The target is a bacterial transcriptional regulator, or possibly one domain of it. The site is a mostly helical surface, with aromatic and aliphatic side chains bordered by charged ones.

Target sequence: MTVGRNLRPHNQKLRLRAVSDFTMSKKEIRELTKAELEVMQILWDKGEAFVSELLEAMPEPRPAYNTVSTIVRILEKKGVVGYTPVGKSHRYRPLVAKEAYTRSFMNSVMSNFFDNSLSQMVSFFCEKEDLSVRETERILAIAREAIEKKKGVGR

The starting design is a helical minibinder of 66 residues: NFKKAKEDIDKLLTFFPSNDPEAAEEVKEIRKELKEADPKDVKKLFKRLLKLFAPDFIKLILEYLN

Co-folded model of the target and the binder:
């Protein structure tokens, strides 16, 4: 069984009803702060890392080791990362896929800035932005290519 | 939601790293202004972000939304 951490407890009847009420892919992605997301971006890129390796990937000036260690422990409490003990250290890995988090986050952006409307997003770029006609045409071409990929054409 | 919108701009900037020194400096300025932003400023800052990263943002949105 590869499902989440809280699968088959003594309260199976209640758990089964709660699971049936949720849309796991849409609502169970935990909210991350900017600092937590910065750590996750590095961890998704590396796949696994010790805190020292996360530090090495951060731009100067780097935060203190304990700052990063605290963030990773918060991410663990949120169920976003797990770890394997290696001696007295922990080798962390993501438990939430970058794609799943990114999808949830982009839905939030669409809600906050465009009322969940792709037409409002397109209108934003075409009518009221400081973008040239050329830039707008490039954006529309990118959108068209993405739509063609979703139809499965050429793939 | 104003507070959520500020947080979303701040997080969006983590998706668009740039090796271009001019873009990196503009990102620094956006983050600085974002800390002190009023509701009227948030939309302006979002437009500045999009001016820098519009193609990347559109790809990201369309890849993950239908």
């Amino acid at each position: 069984m590869t499902v989440g951490r809280n699968l088959r407890p003594h309260n199976q009847k209640l758990r089964l009803r709660a699971v049936s009420d949720f849309t796991m892919s849409k609502k169970e992605i935990r909210e991350l702060t900017k600092a937590e997301l910065e750590v996750m971006q590095i961890l998704w890129d590396k796949g696994e890392a010790f805190v020292s390796e996360l530090l090495e990937a951060m731009p100067e000036p780097r935060p203190a080791y304990n700052t990063v260690s605290t963030i990773v422990r918060i991410l663990e409490k949120k169920g976003v990362v797990g770890y394997t003990p290696v001696g007295k250290s922990h080798r962390y890995r993501p438990l939430v896929a970058k794609e799943a988090y990114t999808r949830s986050f982009m839905n939030s952006v669409m809600s906050n800035f465009f009322d969940n409307s792709l037409s409002q997003m397109v209108s934003f770029f075409c009518e009221k932005e400081d973008l040239s006609v050329r830039e707008t045409e490039r954006i529309l071409a990118i959108a068209r290519e993405a739509i063609e990929k979703k139809k499965g054409v050429g793939r | 939601n104003f507070k959520k919108a500020k947080e979303d701009i701040d997080k969006l900037l983590t998706f668009f790293p740039s090796n271009d020194p001019e873009a990196a400096e503009e990102v620094k300025e956006i983050r600085k202004e974002l800390k002190e932003a009023d509701p009227k400023d948030v939309k302006k800052l979002f437009k500045r972000l999009l001016k820098l990263f519009a193609p990347d943002f559109i790809k990201l949105i369309l890849e993950y939304l239908n």

Every structure and binding effect here is computed, and none is measured. Mutations are always in the binder, and each variant is built on and compared with the baseline, the best design up to that point.

Does p.Asp8Asn with p.Lys59Thr improve binding to the target? No, it is predicted to make binding worse. In the binder's first helix, Asp8 hydrogen-bonds to target Ser108 and Asn112 and rests against Phe105 and Val109. Asparagine keeps only Ser108 and Phe105. Binder position 59, in the fourth helix, has no stable contact with either side chain. The thinner contact at position 8 may matter, but the two mutations cannot be separated here.

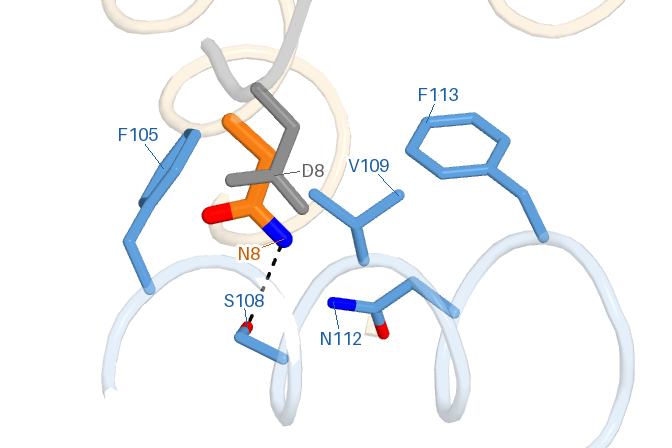
The p.Asp8Asn site, with the old side chain gray, the new one orange, and target Phe105, Ser108, Val109 and Asn112 blue. These views use one predicted model apiece and draw its polar contacts as dashes; the discussion ignores those that don't recur across predictions.

Does the variant with p.Phe57Tyr and p.Ile61Tyr outperform the baseline? No, it underperforms badly in the prediction. In the fourth helix, binder Phe57 loses its hold on target Val109, Phe114 and Phe125 on becoming tyrosine, while Tyr61 keeps target Met106 and Met121 and adds Met110. This oily surface may accommodate hydroxyl groups or extra bulk poorly, though neither mutation is tested alone.

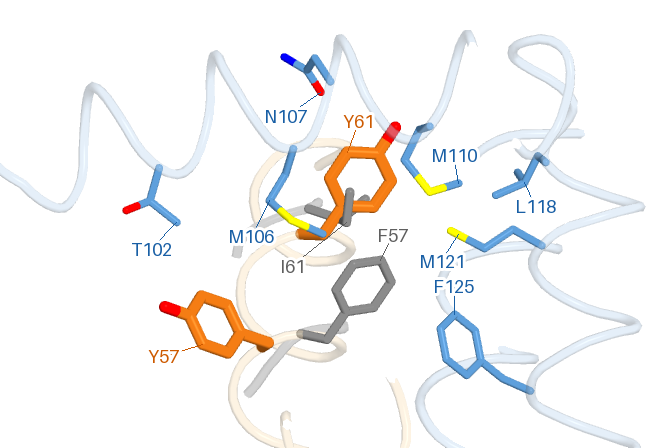
Mutations p.Phe57Tyr and p.Ile61Tyr among target Met106, Met110, Met121 and Phe125.

Would the p.Lys43Glu variant outcompete the baseline for the target? Plausibly not; they look evenly matched in the model. Neither side chain makes lasting contact from this third-helix position, which probably explains why reversing the charge matters so little.

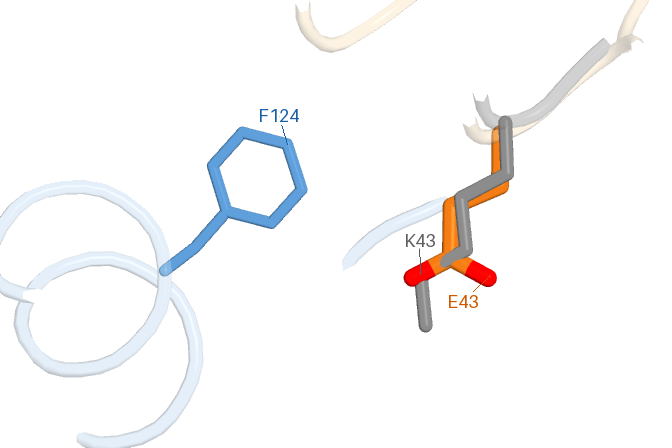
The p.Lys43Glu site, shown with target Phe124.

Is p.Phe46Tyr affinity-enhancing, affinity-reducing or neutral? Strongly affinity-reducing, by prediction. Binder Phe46, in the third helix, nestles against target Phe113 and Phe114. The tyrosine variant cannot be placed reliably on the target, so its contacts are unknown. One possibility is that the added hydroxyl finds neither room nor a hydrogen-bond partner among these rings.

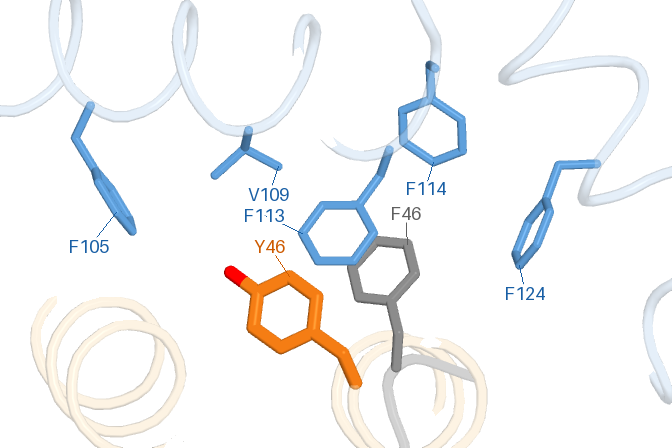
The p.Phe46Tyr variant overlaid on the baseline's pose, with target Phe113, Phe114 and Phe124.

Is it true that p.Asn66Gln strengthens binding? False; predicted binding is essentially unchanged. The binder's last residue goes from having no settled contact to grazing target Arg103 and Lys150. A slightly longer amide at the chain's end seems to add little.

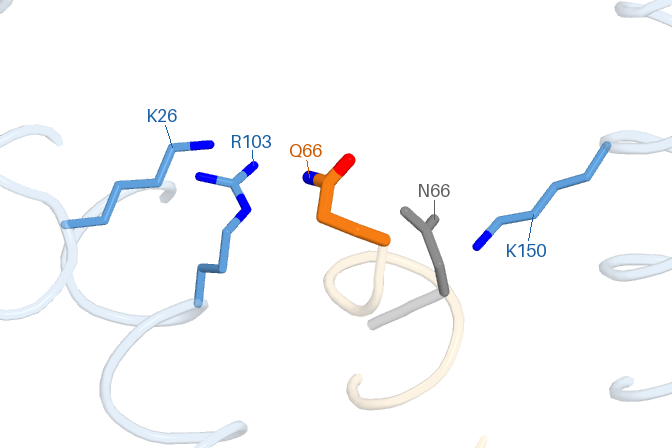
The p.Asn66Gln site, shown with target Arg103 and Lys150.

How is binding affected by p.Lys11Tyr? Very negatively, in the model. From the first helix, binder Lys11 forms a salt bridge with target Glu31, hydrogen-bonds to the backbone of Leu32, and lies along Thr33, Leu37 and Phase-neighbouring Phe105. The variant yields no trustworthy arrangement of the complex. Lysine's flexible carbon chain and charged tip appear to suit this mixed surface, and tyrosine offers neither.

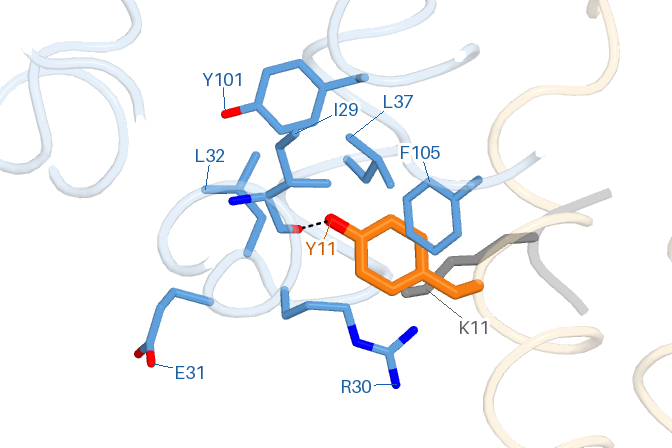
The p.Lys11Tyr site, shown with target Glu31, Leu32, Leu37 and Phe105.

Does p.Ala54Ile with p.Ile61Thr improve binding? No, binding is expected to worsen. In the fourth helix, binder Ala54 only brushes target Phe125 and Ile139, whereas isoleucine reaches Leu131. Meanwhile, the smaller, more polar Thr61 keeps target Met121 but lets go of Met106. That loss could outweigh any gain at position 54, but the pair leaves this unresolved.

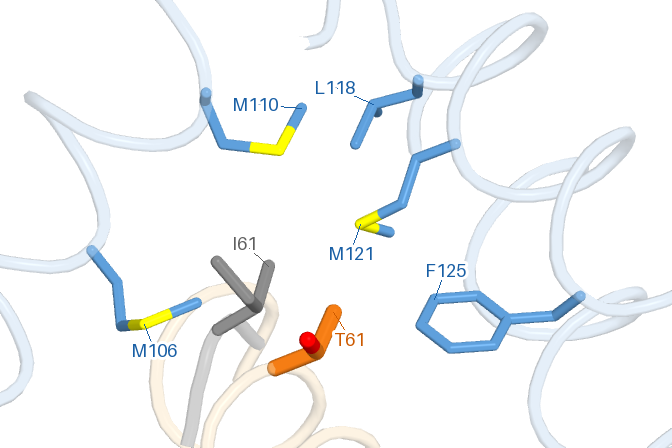
The p.Ile61Thr site, shown with target Met106, Met110 and Met121.

Does the p.Phe15Val variant outperform the baseline? No, its computed binding falls far behind. Binder Phe15, in the first helix, spans target Leu37, Tyr101, Thr102 and Phe105. Valine loses Leu37 and Phe105, although its backbone gains a hydrogen bond to target Lys98. It is probably too small to fill the space the ring occupies.

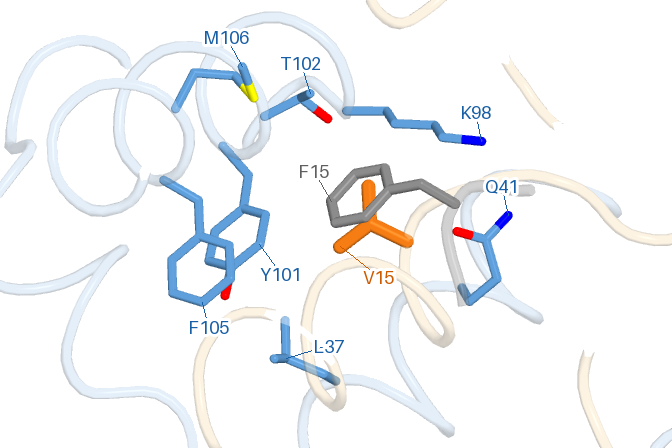
The p.Phe15Val site among target Leu37, Lys98, Tyr101, Thr102 and Phe105.

Would the p.Lys59Tyr variant outcompete the baseline? No, it is predicted to lose by a wide margin. Tyrosine reaches target Arg138 and Ile142, where lysine has no stable partner, while distant binder Asp8 slips off target Val109. The contacts do not explain so large a drop, and they show that touching more of the target need not help.

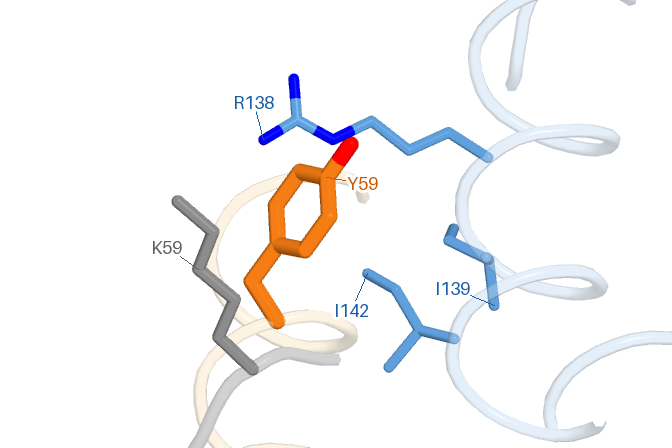
The p.Lys59Tyr site, shown with target Arg138, Ile139 and Ile142.

Is p.Lys59Val affinity-enhancing, affinity-reducing or neutral? Affinity-reducing, according to the computation. Valine just skims target Ile142, and binder Asp8 again loses target Val109. Threonine, tyrosine and valine all remove a positive charge and favor helices less than lysine does, so Lys59 may contribute indirectly.

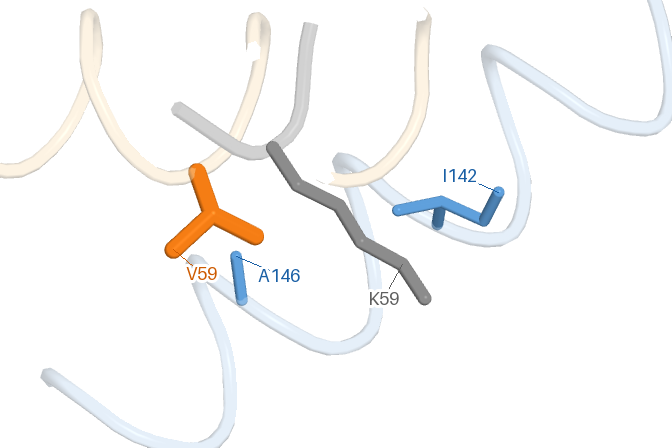
The p.Lys59Val site, shown with target Ile142 and Ala146.

Is it true that p.Phe15Ile with p.Phe46Ile strengthens binding? False; predicted binding gets much weaker. The binder gives up the ring beside target Tyr101 and Phe105 and the ring beside Phe113 and Phe114, and its position becomes uncertain. The earlier valine result suggests that position 15 could account for much of this, but neither isoleucine is tested alone.

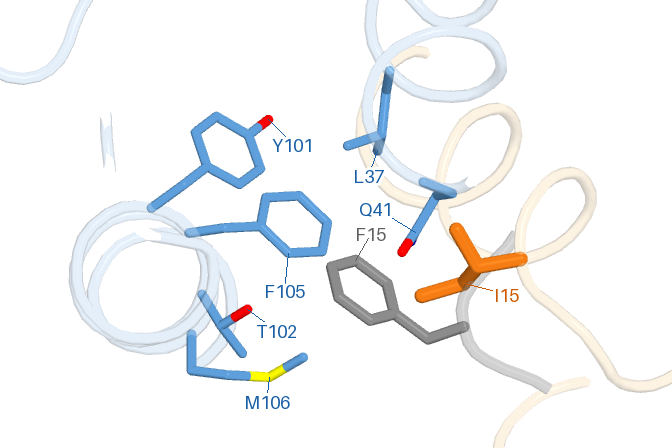
The variant carrying p.Phe15Ile overlaid on the baseline's pose, with target Leu37, Tyr101, Thr102 and Phe105.

How is binding affected by p.Ala54Phe? Positively, in the prediction, and this variant becomes the baseline. Where alanine hardly reaches the target, the ring settles against target Glu135, Arg138 and Ile139. It likely fills spare room, covering the isoleucine and the carbon stems of the charged residues. Elsewhere, binder Glu63 gains contact with target Glu99 and a salt bridge to Arg103, while binder Leu50 and Phe57 lose target Phe124 and Val109, respectively.

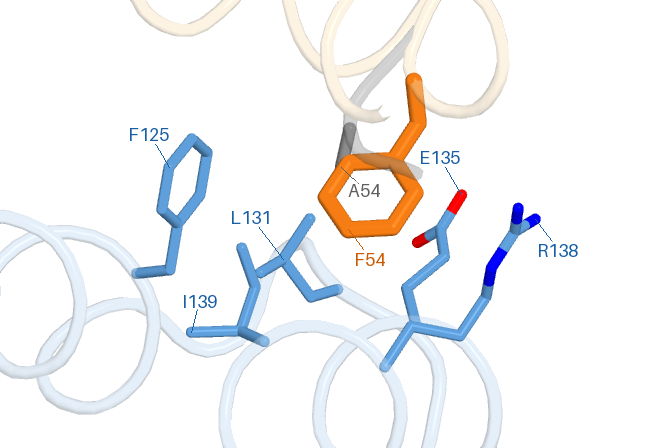
The p.Ala54Phe site among target Phe125, Leu131, Glu135, Arg138 and Ile139.

Does p.Ala5Lys with p.Glu63Ile improve binding? Yes, the model says it does, and both mutations join p.Ala54Phe in the baseline. In the first helix, Lys5 keeps alanine's contact with target Phe113 and extends to Asn112. In the fourth, Ile63 stays against target Glu99 and Thr102, and trades the salt bridge with Arg103 for side-chain packing and a backbone hydrogen bond. Removing an acid beside target Glu99 may also ease repulsion, but either mutation could be responsible for the gain.

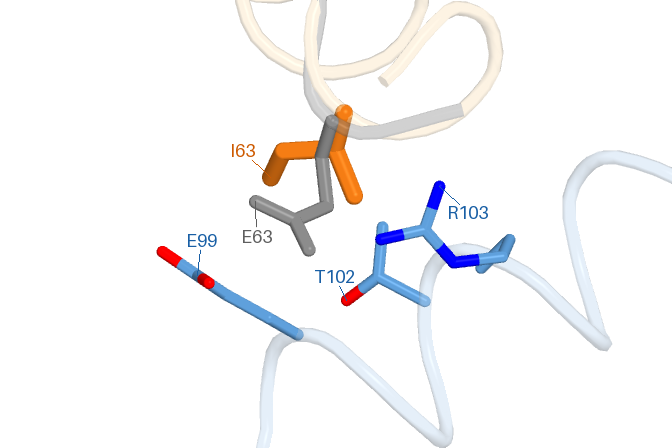
The p.Glu63Ile site, shown with target Glu99, Thr102 and Arg103.

Does the p.Asn66Trp variant outperform the baseline? No, it is predicted to underperform severely. In this baseline, binder Asn66 hydrogen-bonds to target Lys149. Tryptophan abandons that bond to lie against target Leu118 and Ala146, and binder Lys47 and Ile63 lose contacts too. Since glutamine is tolerated on the starting design, the bulky ring may be unsettling the fit.

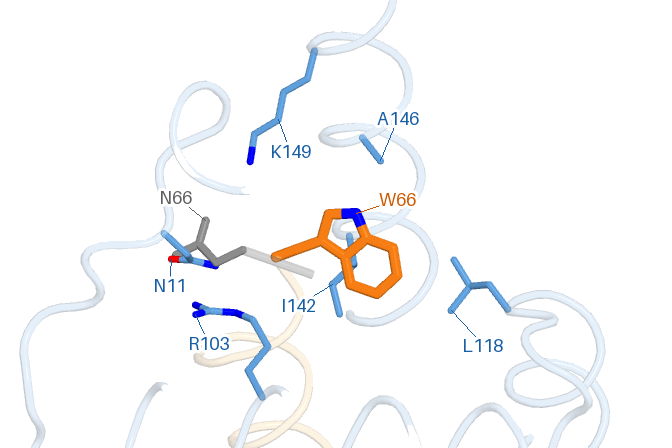
The p.Asn66Trp site, shown with target Leu118, Ala146 and Lys149.

Would the p.Asp8Ile variant outcompete the baseline? No, in the model it would plausibly lose. Isoleucine stays near target Ser108 and Asn112 but cannot hydrogen-bond to them through its side chain, and it loses Val109. Binder Thr14 also loses a hydrogen bond to target Gln41. Both replacements of Asp8 drop the Asn112 bond, which suggests that aspartate's polar contacts matter.

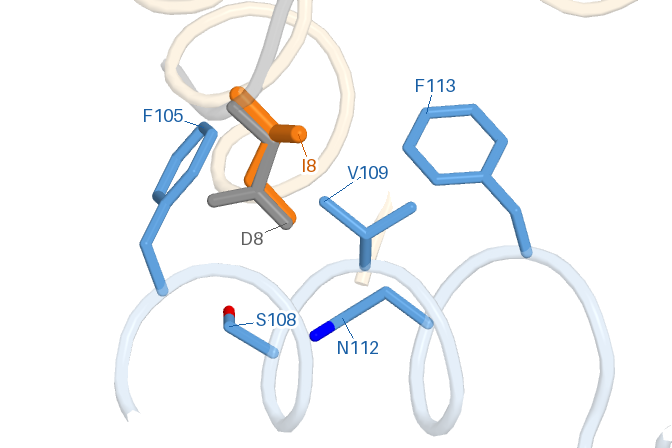
The p.Asp8Ile site among target Phe105, Ser108, Val109, Asn112 and Phe113.

Is p.Thr14Val with p.Phe46Leu affinity-enhancing, affinity-reducing or neutral? Neutral by prediction, so the baseline stays. In the first helix, Val14 exchanges threonine's hydrogen bonds to target Gln41 for nonpolar contact with Leu37, Glu38 and Gln41. Binder Leu46 keeps target Phe113 and Phe124 but loses Val109 and Phe114. Position 46 may need a well-fitting hydrophobic group more than a ring, although opposing effects could be cancelling.

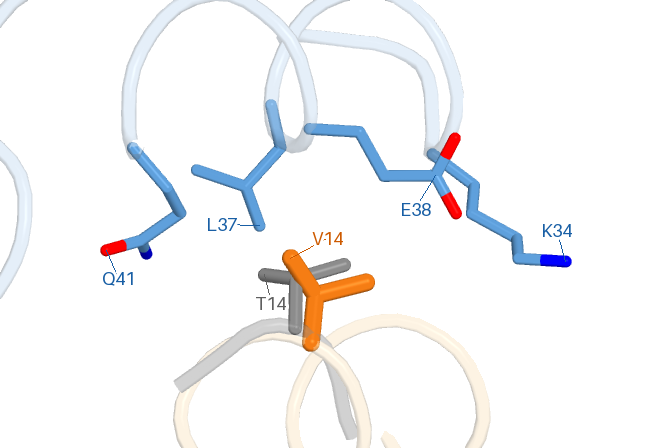
The p.Thr14Val site, shown with target Leu37, Glu38 and Gln41.

Is it true that p.Lys51Arg with p.Leu60Glu strengthens binding? False; computed binding is far weaker. In the third helix, Lys51 merely touches target Asp130, while arginine forms a salt bridge with it and hydrogen-bonds to the backbone of Glu129. In the fourth, Leu60 sits against target Met106, whereas glutamate only grazes Met106 and Thr102. Putting a charge on that nonpolar patch is the likelier cost, though the pairing prevents a firm attribution.

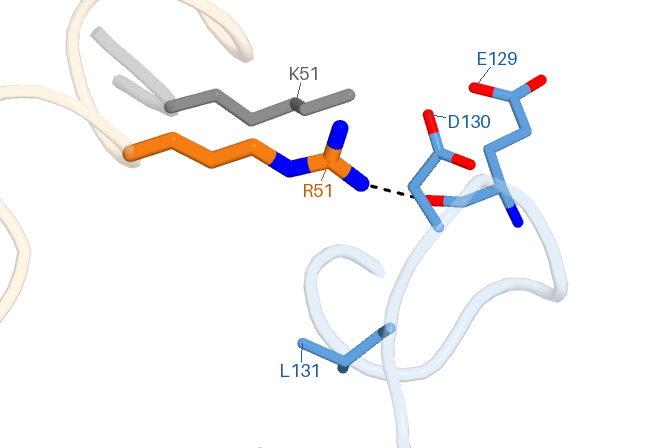
The p.Lys51Arg site, shown with target Glu129, Asp130 and Leu131.

The best design overall carries p.Ala5Lys, p.Ala54Phe and p.Glu63Ile. Its predicted binding is far better than the starting design's, and its interface is modelled with confidence.

Final sequence: NFKKKKEDIDKLLTFFPSNDPEAAEEVKEIRKELKEADPKDVKKLFKRLLKLFFPDFIKLILIYLN

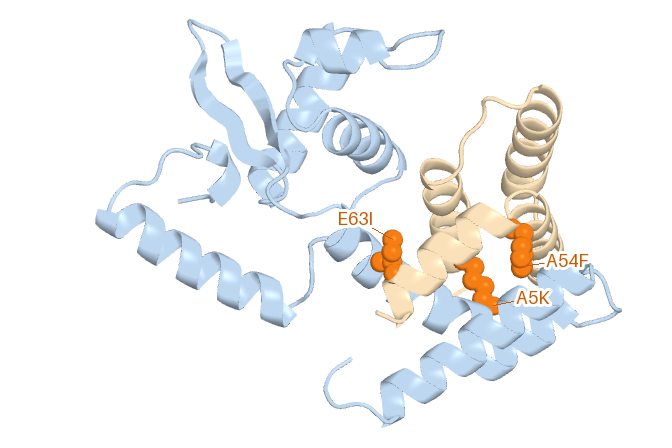
The final complex, with the target pale blue, the binder pale orange, and the side chains from p.Ala5Lys, p.Ala54Phe and p.Glu63Ile as orange spheres.

For this target, the predictions favor a hydrophobic core with well-placed polar anchors. In the binder's first helix, they favor Asp8 for hydrogen bonds to target Ser108 and Asn112, Lys11 for the salt bridge to target Glu31, and the large ring of Phe15 beside target Tyr101 and Phe105. Binder position 46 suits phenylalanine against target Phe113, and possibly leucine. Phenylalanine at binder position 54, near target Ile139, is the one gain traced to a single mutation, while Lys5 and Ile63 are supported as a pair. Paired mutations also suggest keeping binder Phe57, Leu60 and Ile61 nonpolar against the surface around target Met106, Met121 and Phe125.

The predictions argue against adding hydroxyls or charges to that core, shrinking binder Phe15, replacing Lys59 with tyrosine or valine, or ending the binder with a bulky ring. New contacts alone are a poor guide, since several variants gain them and still lose predicted affinity.